# Side-chain replacements in a minibinder against a tyrosine-type recombinase

The target is a tyrosine-type recombinase/integrase from the Bacteroidota/Chlorobiota group.

Target sequence: MLNLKQAITDFSNHCRYEKNLSLKSIRCYEIDLLQFTKFIEAQNFPSQINCIDKIHFKAYLKELSRWKPKTVKRKVATLKAMFNYLEFEDLIISNPLRKIKIQIKEPQFLPKALTLLESHALLSKTYDFLADKKRSAYSYQEALRNTAVIELLFATGARVSEISGLLHSSVDLESGLVTFFGKGGKQRMIQICNLDVLKILRAYCKHSKNNLSDGKFLLVNRLGNKLSDQSIRILVRNLASKANITKRVTPHMLRHTFATLLLENNVDIKYIQSMLGHSSIMTTQIYTHVSLEKQKQILADKHPRMNFSLSIP

Starting binder: MTEEEKMEILYQIVAMLAKGHIMKAKRAIVQYLDNIELDDLMEVMKMNFTPEEYKRYKRLLFGEDD

Structure prediction before any mutation:
């Protein structure tokens, strides 16, 4: 008679050789199945596969109650898959999980992106601070920097660390091409198509002559040092509050806003993925080829910043 | 995010596809692009769909391969 450990091995081989699942996916299944096995052993329930029935599964479901509901659903789905395989191979007479229903709900995604109106309000607020004639010279430089940060986050979808780490040499102010170094040292380039965004960047660089040479950070604090990730997070949070945006706004949310607004303008996920720094070489099952010319066309036509009327005063 | 949490997100995306909710699935993918790997999504899709369904959903989600 087949026991749980032998059944897991048989199912893993089925997944590998008949369904062509990756070793990573099989390891995830094995973790869930091993947890079930440990529970069966700890309860002194039978380990023979044909002796395991719905009473044992209901006890396991109670054990799982301390986990998040969606984690429970995944673990149960794994068990159902294995027992369906065992039934199909005639290793058990019937799947004891067939009548156990766990309602699978579509996820309730909290809004992780700004609306178009909220995005406009956020950007508009930073331009209001630029227009404030009562600011000192350094306060105007700080307002230019803050506008540049928000425009870069919105135009490129870059991570906060990628914006913080931009060098002067990373930005070609004539072409609008921005170079980012992402995970694993992979490099990507993002085209800034909006001329008013480029004007902000040029004005910032012109006004901040100190420490803006090649090899120096583009975005700097009052001391001329790298503008930190945390400083950018605080900037975004404070600006959102002043723009009366009730959501908690973060640079990560601006990155999601970039991706979501492009998706809603019918940009294919493969282009969005590429712009966010996910290499086609690392995505072995989806061949993705994105030229800079195609990216420029997409951003010029589909990025909503092109439709905002915000200009340096 | 744990590997278990990533797998749960992938399973939920596959459930949306099975119900024919393609745009909801696309929004979920985009929302979690920093947390999940698309290769892992493709593996979960292979696990849960016939080869014909897999090819159709891959095309609907990502467009034609070049």
């Amino acid at each position: 008679m087949l026991n749980l450990k032998q059944a897991i091995t048989d199912f893993s081989n089925h997944c590998r050789y008949e369904k062509n699942l990756s070793l990573k996916s099989i390891r995830c299944y094995e973790i869930d199945l091993l947890q079930f096995t440990k529970f069966i052993e700890a309860q002194n329930f039978p380990s023979q596969i044909n002796c395991i029935d719905k009473i044992h599964f209901k006890a396991y479901l109670k054990e799982l109650s301390r986990w998040k509901p969606k984690t429970v659903k995944r673990k149960v789905a794994t068990l159902k898959a294995m027992f369906n395989y065992l039934e199909f191979e005639d290793l058990i007479i019937s799947n004891p999980l067939r009548k156990i229903k766990i309602q699978i709900k579509e996820p309730q995604f909290l809004p992780k992106a700004l609306t178009l109106l909220e995005s406009h309000a956020l950007l508009s607020k930073t331009y209001d601070f630029l227009a404030d004639k009562k600011r000192s010279a350094y306060s105007y430089q700080e307002a230019l920097r803050n506008t540049a940060v928000i425009e870069l986050l919105f135009a490129t979808g870059a991570r906060v660390s990628e914006i913080s780490g931009l060098l002067h040499s990373s930005v070609d102010l004539e072409s609008g091409l921005v170079t980012f170094f992402g995970k694993g040292g992979k490099q990507r380039m993002i085209q800034i198509c909006n001329l008013d965004v480029l004007k902000i960047l040029r004005a910032y660089c012109k006004h901040s002559k100190n420490n803006l040479s090649d090899g120096k950070f583009l975005l700097v604090n009052r001391l001329g040092n790298k503008l930190s990730d945390q400083s950018i997070r605080i900037l975004v949070r404070n600006l959102a509050s002043k723009a009366n945006i009730t959501k908690r706004v973060t640079p990560h949310m601006l990155r999601h806003t970039f991706a979501t607004l492009l998706l809603e303008n019918n940009v294919d996920i493969k282009y969005i993925q590429s712009m966010l720094g996910h290499s086609s070489i690392m995505t072995t099952q989806i061949y993705t080829h994105v030229s800079l010319e195609k990216q420029k066309q997409i951003l010029a036509d589909k990025h909503p910043r092109m439709n905002f009327s915000l200009s340096i005063p | 995010m744990t590997e278990e949490e990533k797998m749960e997100i992938l399973y939920q995306i596959v459930a949306m596809l099975a119900k024919g909710h393609i745009m909801k699935a696309k929004r979920a993918i985009v929302q979690y692009l920093d947390n999940i790997e698309l290769d892992d999504l493709m593996e979960v899709m292979k696990m849960n769909f016939t080869p014909e369904e897999y090819k159709r959903y891959k095309r609907l989600l990502f467009g034609e391969d070049d």

All structures and effects described here come from computation, not from experiment.

1. What does V30A+L33M+M47L do to the starting binder? Its Val30 rests against the target's Ala259, Leu263 and Ile269, Leu33 against Gln273 and Leu276, and Met47 against Leu21 and Tyr29. The mutant is a far poorer predicted binder, so the start remains the running best. Ala30 only grazes its neighbours, Met33 loses a backbone hydrogen bond to target His278, and Leu47 trades target Leu21 for Ala81. Thinner hydrophobic packing may contribute, though the three replacements cannot be separated.

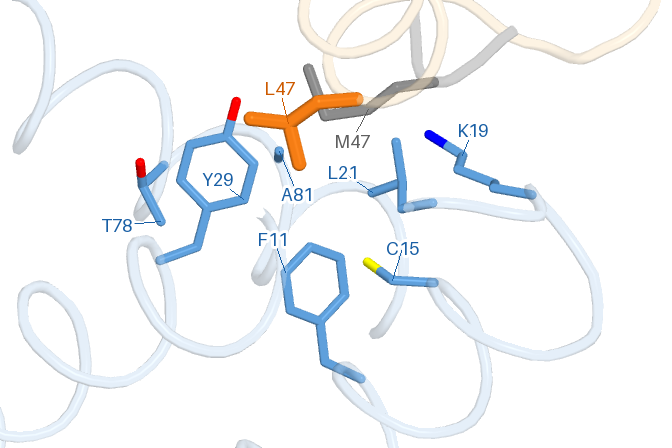
M47L, with the old side chain in gray, the new one in orange, and target residues including Leu21, Tyr29 and Ala81 in blue. Each close-up shows one of several predicted models, with close polar atoms joined by dashes; the text counts only contacts that most of the models share.

2. How does M7L+Q31W+E43L fare? The binder's Met7 touches target Cys28 and Arg74, Gln31 makes a backbone hydrogen bond to target His256, and Glu43 meets target Leu21 and Ser22. The modelled interaction gets stronger, and this becomes the running best. The binder repositions, with Leu7 against target Tyr29 and Arg74 and Leu43 against Leu21. Trp31 keeps the backbone bond and adds contacts with target Pro111, Lys112, Ala113 and Met253. Its broad ring plausibly covers surface that glutamine leaves unused, although this mutant does not isolate it.

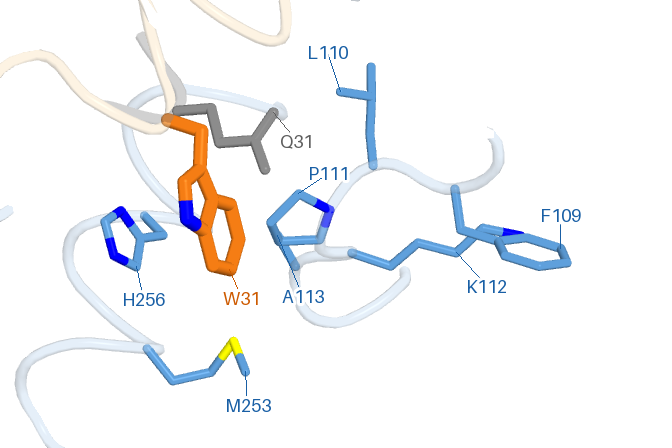
Q31W with target Pro111, Lys112, Ala113, Met253 and His256.

3. What happens with R27Y alone? Binder Arg27 forms a salt bridge with target Glu264. The replacement is predicted to be beneficial and is carried forward. Tyr27 hydrogen-bonds to the same glutamate and lies against target Thr260 and Leu263, while binder Met23 loses its contacts nearby. Tyrosine probably suits this mixed surface because it offers both a ring for packing and a polar tip.

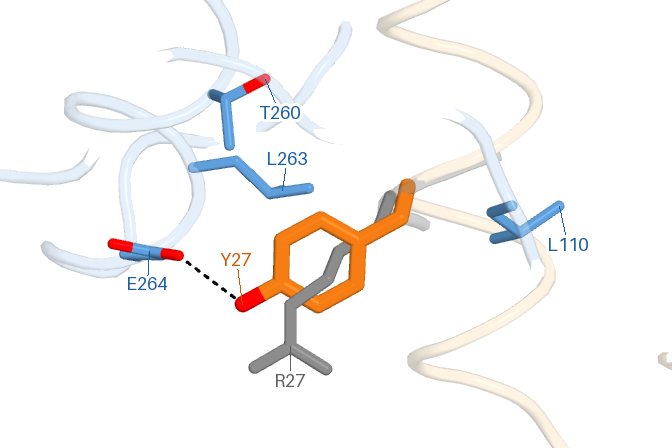
R27Y beside target Thr260, Leu263 and Glu264.

4. What comes of D39P+V44H+E64T? Binder Asp39 hydrogen-bonds to the backbone of target Ile281 and Met282, while Val44 and Glu64 only brush target Tyr29 and Lys270, respectively. The mutant is far inferior by the score and is dropped. Pro39 still touches Ile281 but makes neither bond, His44 stays marginal, and Thr64 has no lasting partner. The lost bonds, or strain from proline in the third helix, could be responsible.

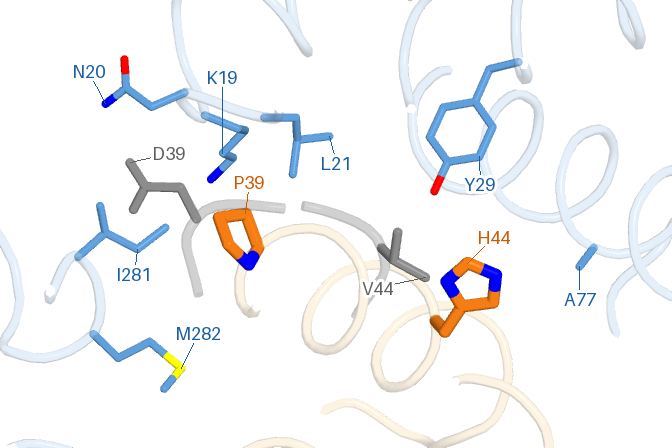
D39P and V44H with target residues including Tyr29, Ile281 and Met282.

5. Does V14A+D40E+M47E change the picture? In the binder, Val14 has no regular target contact, Asp40 skims target Ser22, and Met47 sits among target Phe11, Cys15, Tyr29 and Ala81. The combination is predicted to be helpful, and all three replacements join the running best. Ala14 stays off the interface, Glu40 hydrogen-bonds to target Tyr29, and Glu47 forms a salt bridge with target Lys80. Binder Glu4 also gains a hydrogen bond to target Thr71. Together, the new polar links seem to outweigh the lost methionine packing.

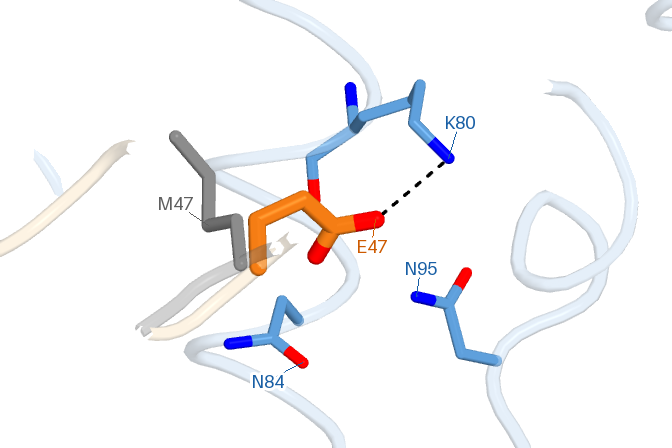
M47E near target Lys80, Asn84 and Asn95, with the old binder overlaid on the new pose.

6. What does the charge reversal E8K do? Binder Glu8 pairs with target Lys70 and touches Ile104. The modelled interaction gets weaker, so glutamate stays. Lys8 finds no stable partner, and new contacts elsewhere do not make up the difference. The likely reason is that a positive side chain now stands where the target's lysine favors a negative one.

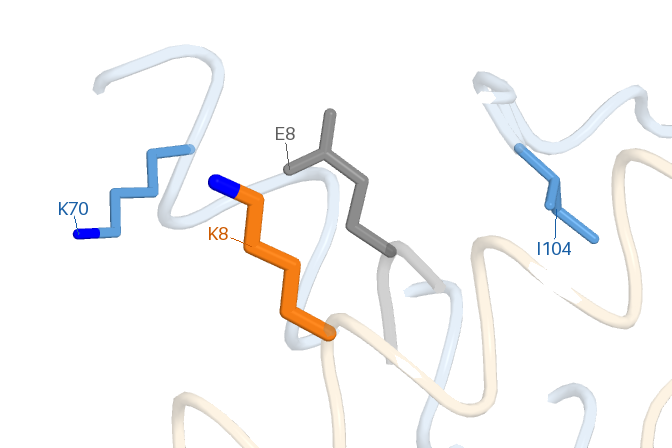
E8K with target Lys70 and Ile104.

7. How about E4N+A15V+K58Q? Binder Glu4 touches target Lys70, hydrogen-bonds to Thr71 and forms a salt bridge with Arg74. Binder Ala15 meets target Glu106, and Lys58 has no consistent partner. The set is predicted to be strongly deleterious and is discarded. Asn4 keeps only a contact with Arg74, Val15 meets target Ile104, and Gln58 remains unengaged. Shorter and uncharged, asparagine probably cannot reproduce glutamate's polar network, though the other replacements may contribute.

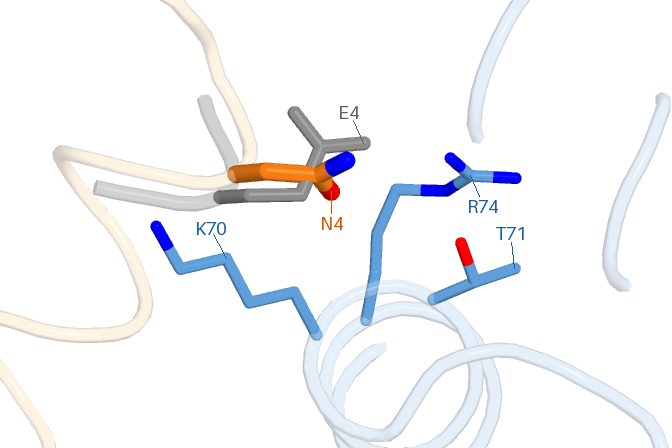
E4N beside target Lys70, Thr71 and Arg74.

8. What follows from M23F+W31N+D34S? Binder Met23 touches target Leu263, Trp31 covers the patch around target Pro111 and Met253, and Asp34 forms salt bridges with target Arg159 and Arg255. This is a far poorer predicted binder, and the running best stands. The mutant cannot be placed reliably on the target, so its contacts are unknown. Removing a large ring and a doubly paired charge together may leave too little to anchor it.

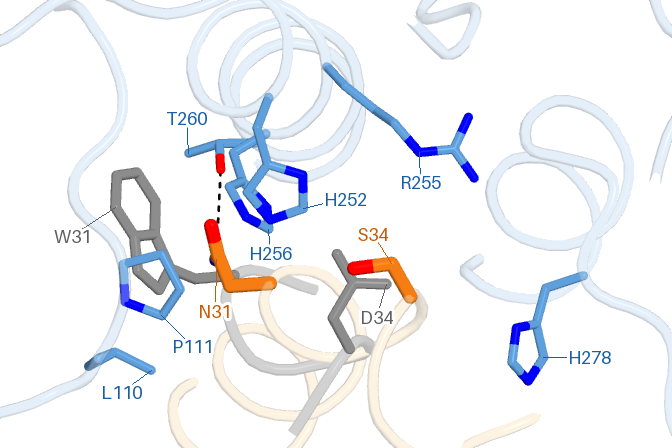
W31N and D34S with target residues including Pro111, Arg255, His256 and His278.

9. What is the effect of another charge reversal, E64K? Binder Glu64, in a loop near the chain's end, makes glancing contact with target Lys270. The replacement is predicted to be neutral and is not adopted. Lys64 has no persistent contact, which suggests that this position matters little to the interface.

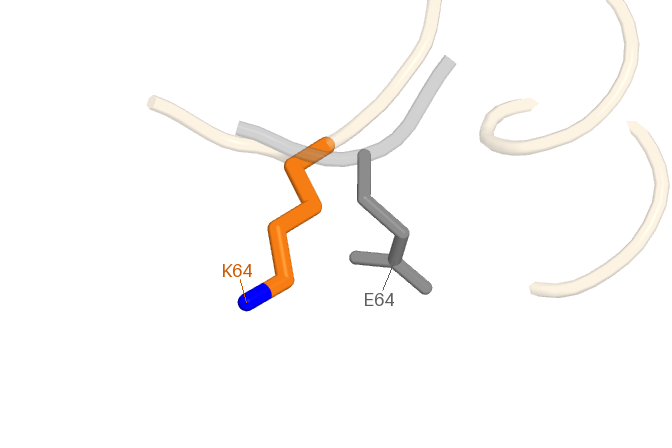
E64K, with no target residue near enough to be drawn.

10. Where does E3K+K24L+Y32R lead? Binder Glu3 touches target Cys28, and Tyr32 grazes target Pro111. Binder Lys24 pairs with target Glu106, hydrogen-bonds to the Pro107 backbone and lies along Leu110. The modelled interaction gets much weaker, and the mutant is set aside. The binder moves, Lys3 and Arg32 lack partners, and Leu24 merely brushes target Phe109. Leucine cannot supply lysine's polar bonds to this target loop, which may be part of the cost.

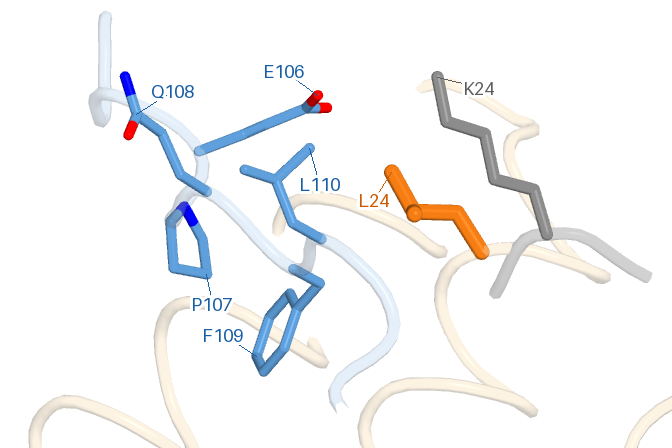
K24L beside the target stretch from Glu106 to Leu110.

11. What does W31R do by itself? Binder Trp31 contacts target Pro111, Lys112, Ala113, Met253 and His256. The replacement is predicted to be very harmful, so tryptophan is retained. Arg31 keeps only Lys112, the backbone bond to His256 disappears, and the binder settles differently. This single change shows that the position matters to the prediction. A flexible, charged chain apparently cannot stand in for a broad aromatic face.

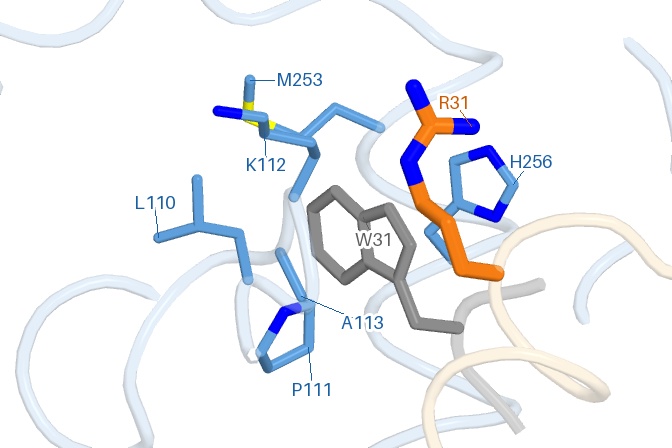
W31R with target Pro111, Lys112, Ala113, Met253 and His256.

12. How does L38E+D39N+E47K compare? In the binder's third helix, Leu38 lies against target Gln273 and Ile281, Asp39 touches target Lys19, and Glu47 pairs with target Lys80. The mutant is far inferior by the score and goes no further. In an altered pose, Glu38 hydrogen-bonds to target Ser280, Asn39 loses contact, and Lys47 bonds to target Tyr29. These bonds probably fail to repay the lost leucine packing and salt bridge.

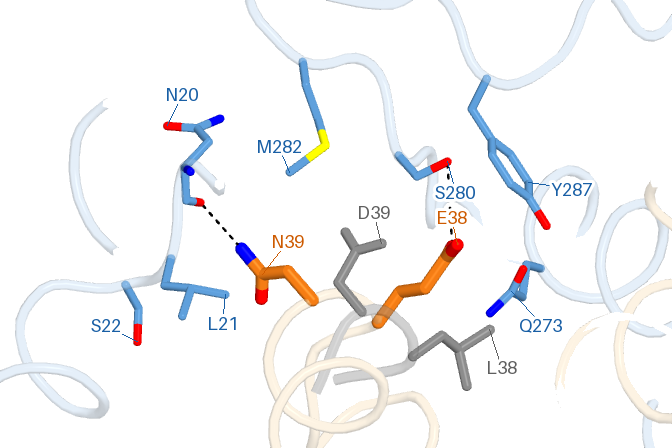
L38E and D39N with target residues including Leu21, Gln273 and Ser280.

13. What about Q12D+Y27F+E37D? Binder Gln12 touches target Pro107, Tyr27 hydrogen-bonds to target Glu264, and Glu37 bonds to target Ser22 and Ser25. The trio is predicted to be highly deleterious and is not kept. The binder shifts, and Asp12 gains a salt bridge with target Lys73. Phe27 preserves the ring contacts without the hydrogen bond, while Asp37 disengages. The missing hydroxyl and the shorter acid are both plausible causes.

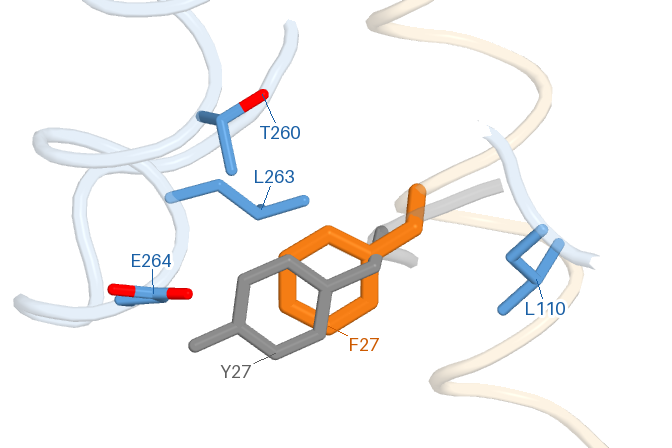
Y27F beside target Thr260, Leu263 and Glu264.

14. What results from L7R+E37Y+E40N? Binder Leu7 nestles against target Lys73, Arg74 and Ala77, Glu37 bonds to target Ser22 and Ser25, and Glu40 to target Tyr29. The mutant is a poorer predicted binder, leaving the running best unchanged. Arg7 hydrogen-bonds to target Ser25 instead, and neither Tyr37 nor Asn40 holds a contact. Arginine may be unwelcome beside the target's positive residues, and losing the glutamates' bonds could add to the penalty.

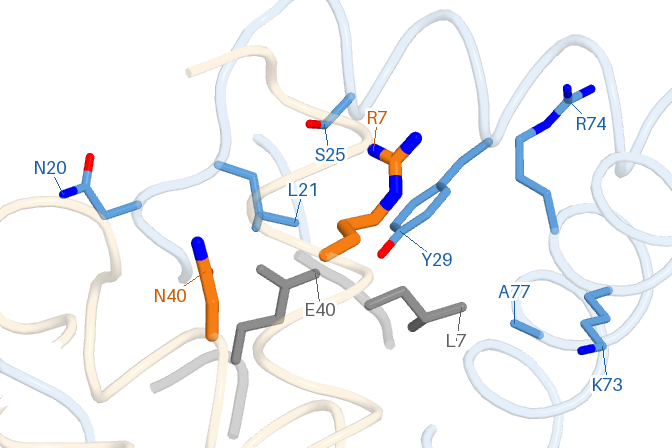
L7R and E40N with target residues including Ser25, Tyr29, Lys73 and Arg74.

15. How does K24A+E47D+K58S turn out? Binder Lys24 and Glu47 form salt bridges with target Glu106 and Lys80, respectively, while Lys58 has no regular partner. The modelled interaction gets much weaker, and the replacements are left out. With the binder displaced, Ala24 and Ser58 make no lasting contact, and Asp47 has only a backbone hydrogen bond to target Asn84. Losing both salt bridges is a likely cause, despite a new one between binder Glu8 and target Arg74.

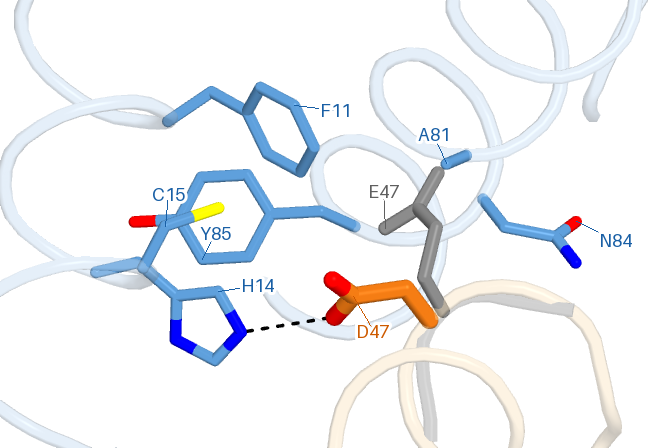
E47D near target Ala81, Asn84 and Tyr85, with the old binder overlaid on the new pose.

The overall best is mutant 5, a far better predicted binder than the start, with a confidently modelled interface. It carries M7L+V14A+R27Y+Q31W+D40E+E43L+M47E.

Final binder: MTEEEKLEILYQIAAMLAKGHIMKAKYAIVWYLDNIELDELMLVMKENFTPEEYKRYKRLLFGEDD

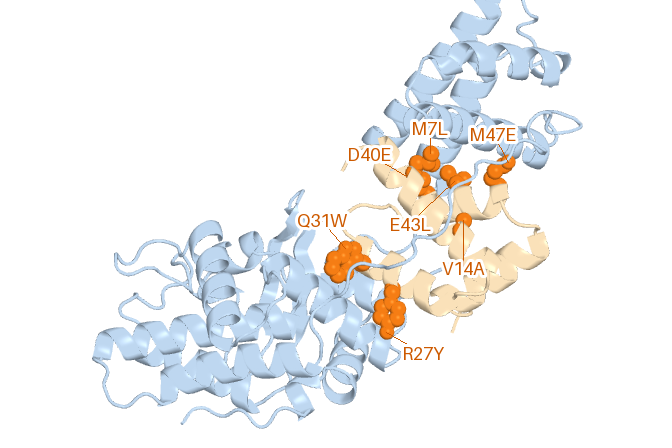
The final complex, with the target in pale blue, the binder in pale orange, and side chains that differ from the start as orange spheres.

The predictions favor two aromatic residues on the binder's second helix: Trp31 against the target's Pro111 to Ala113, Met253 and His256, and Tyr27 against Leu263 and Glu264. They also favor binder Glu8 opposite target Lys70. Single replacements support these three choices.

The other preferences are inferred from combined changes and are less certain. They point to binder Glu4, Asp34 and Glu47 facing the target's positive residues, Lys24 facing target Glu106, and long acids at binder positions 37 and 40 to reach target hydroxyl groups. Hydrophobic side chains appear to suit binder positions 7, 30, 33 and 38, while position 64 seems to matter little. The predictions argue against reversing paired charges, shortening side chains that reach a polar partner, and putting charge where a ring or a leucine provides the packing.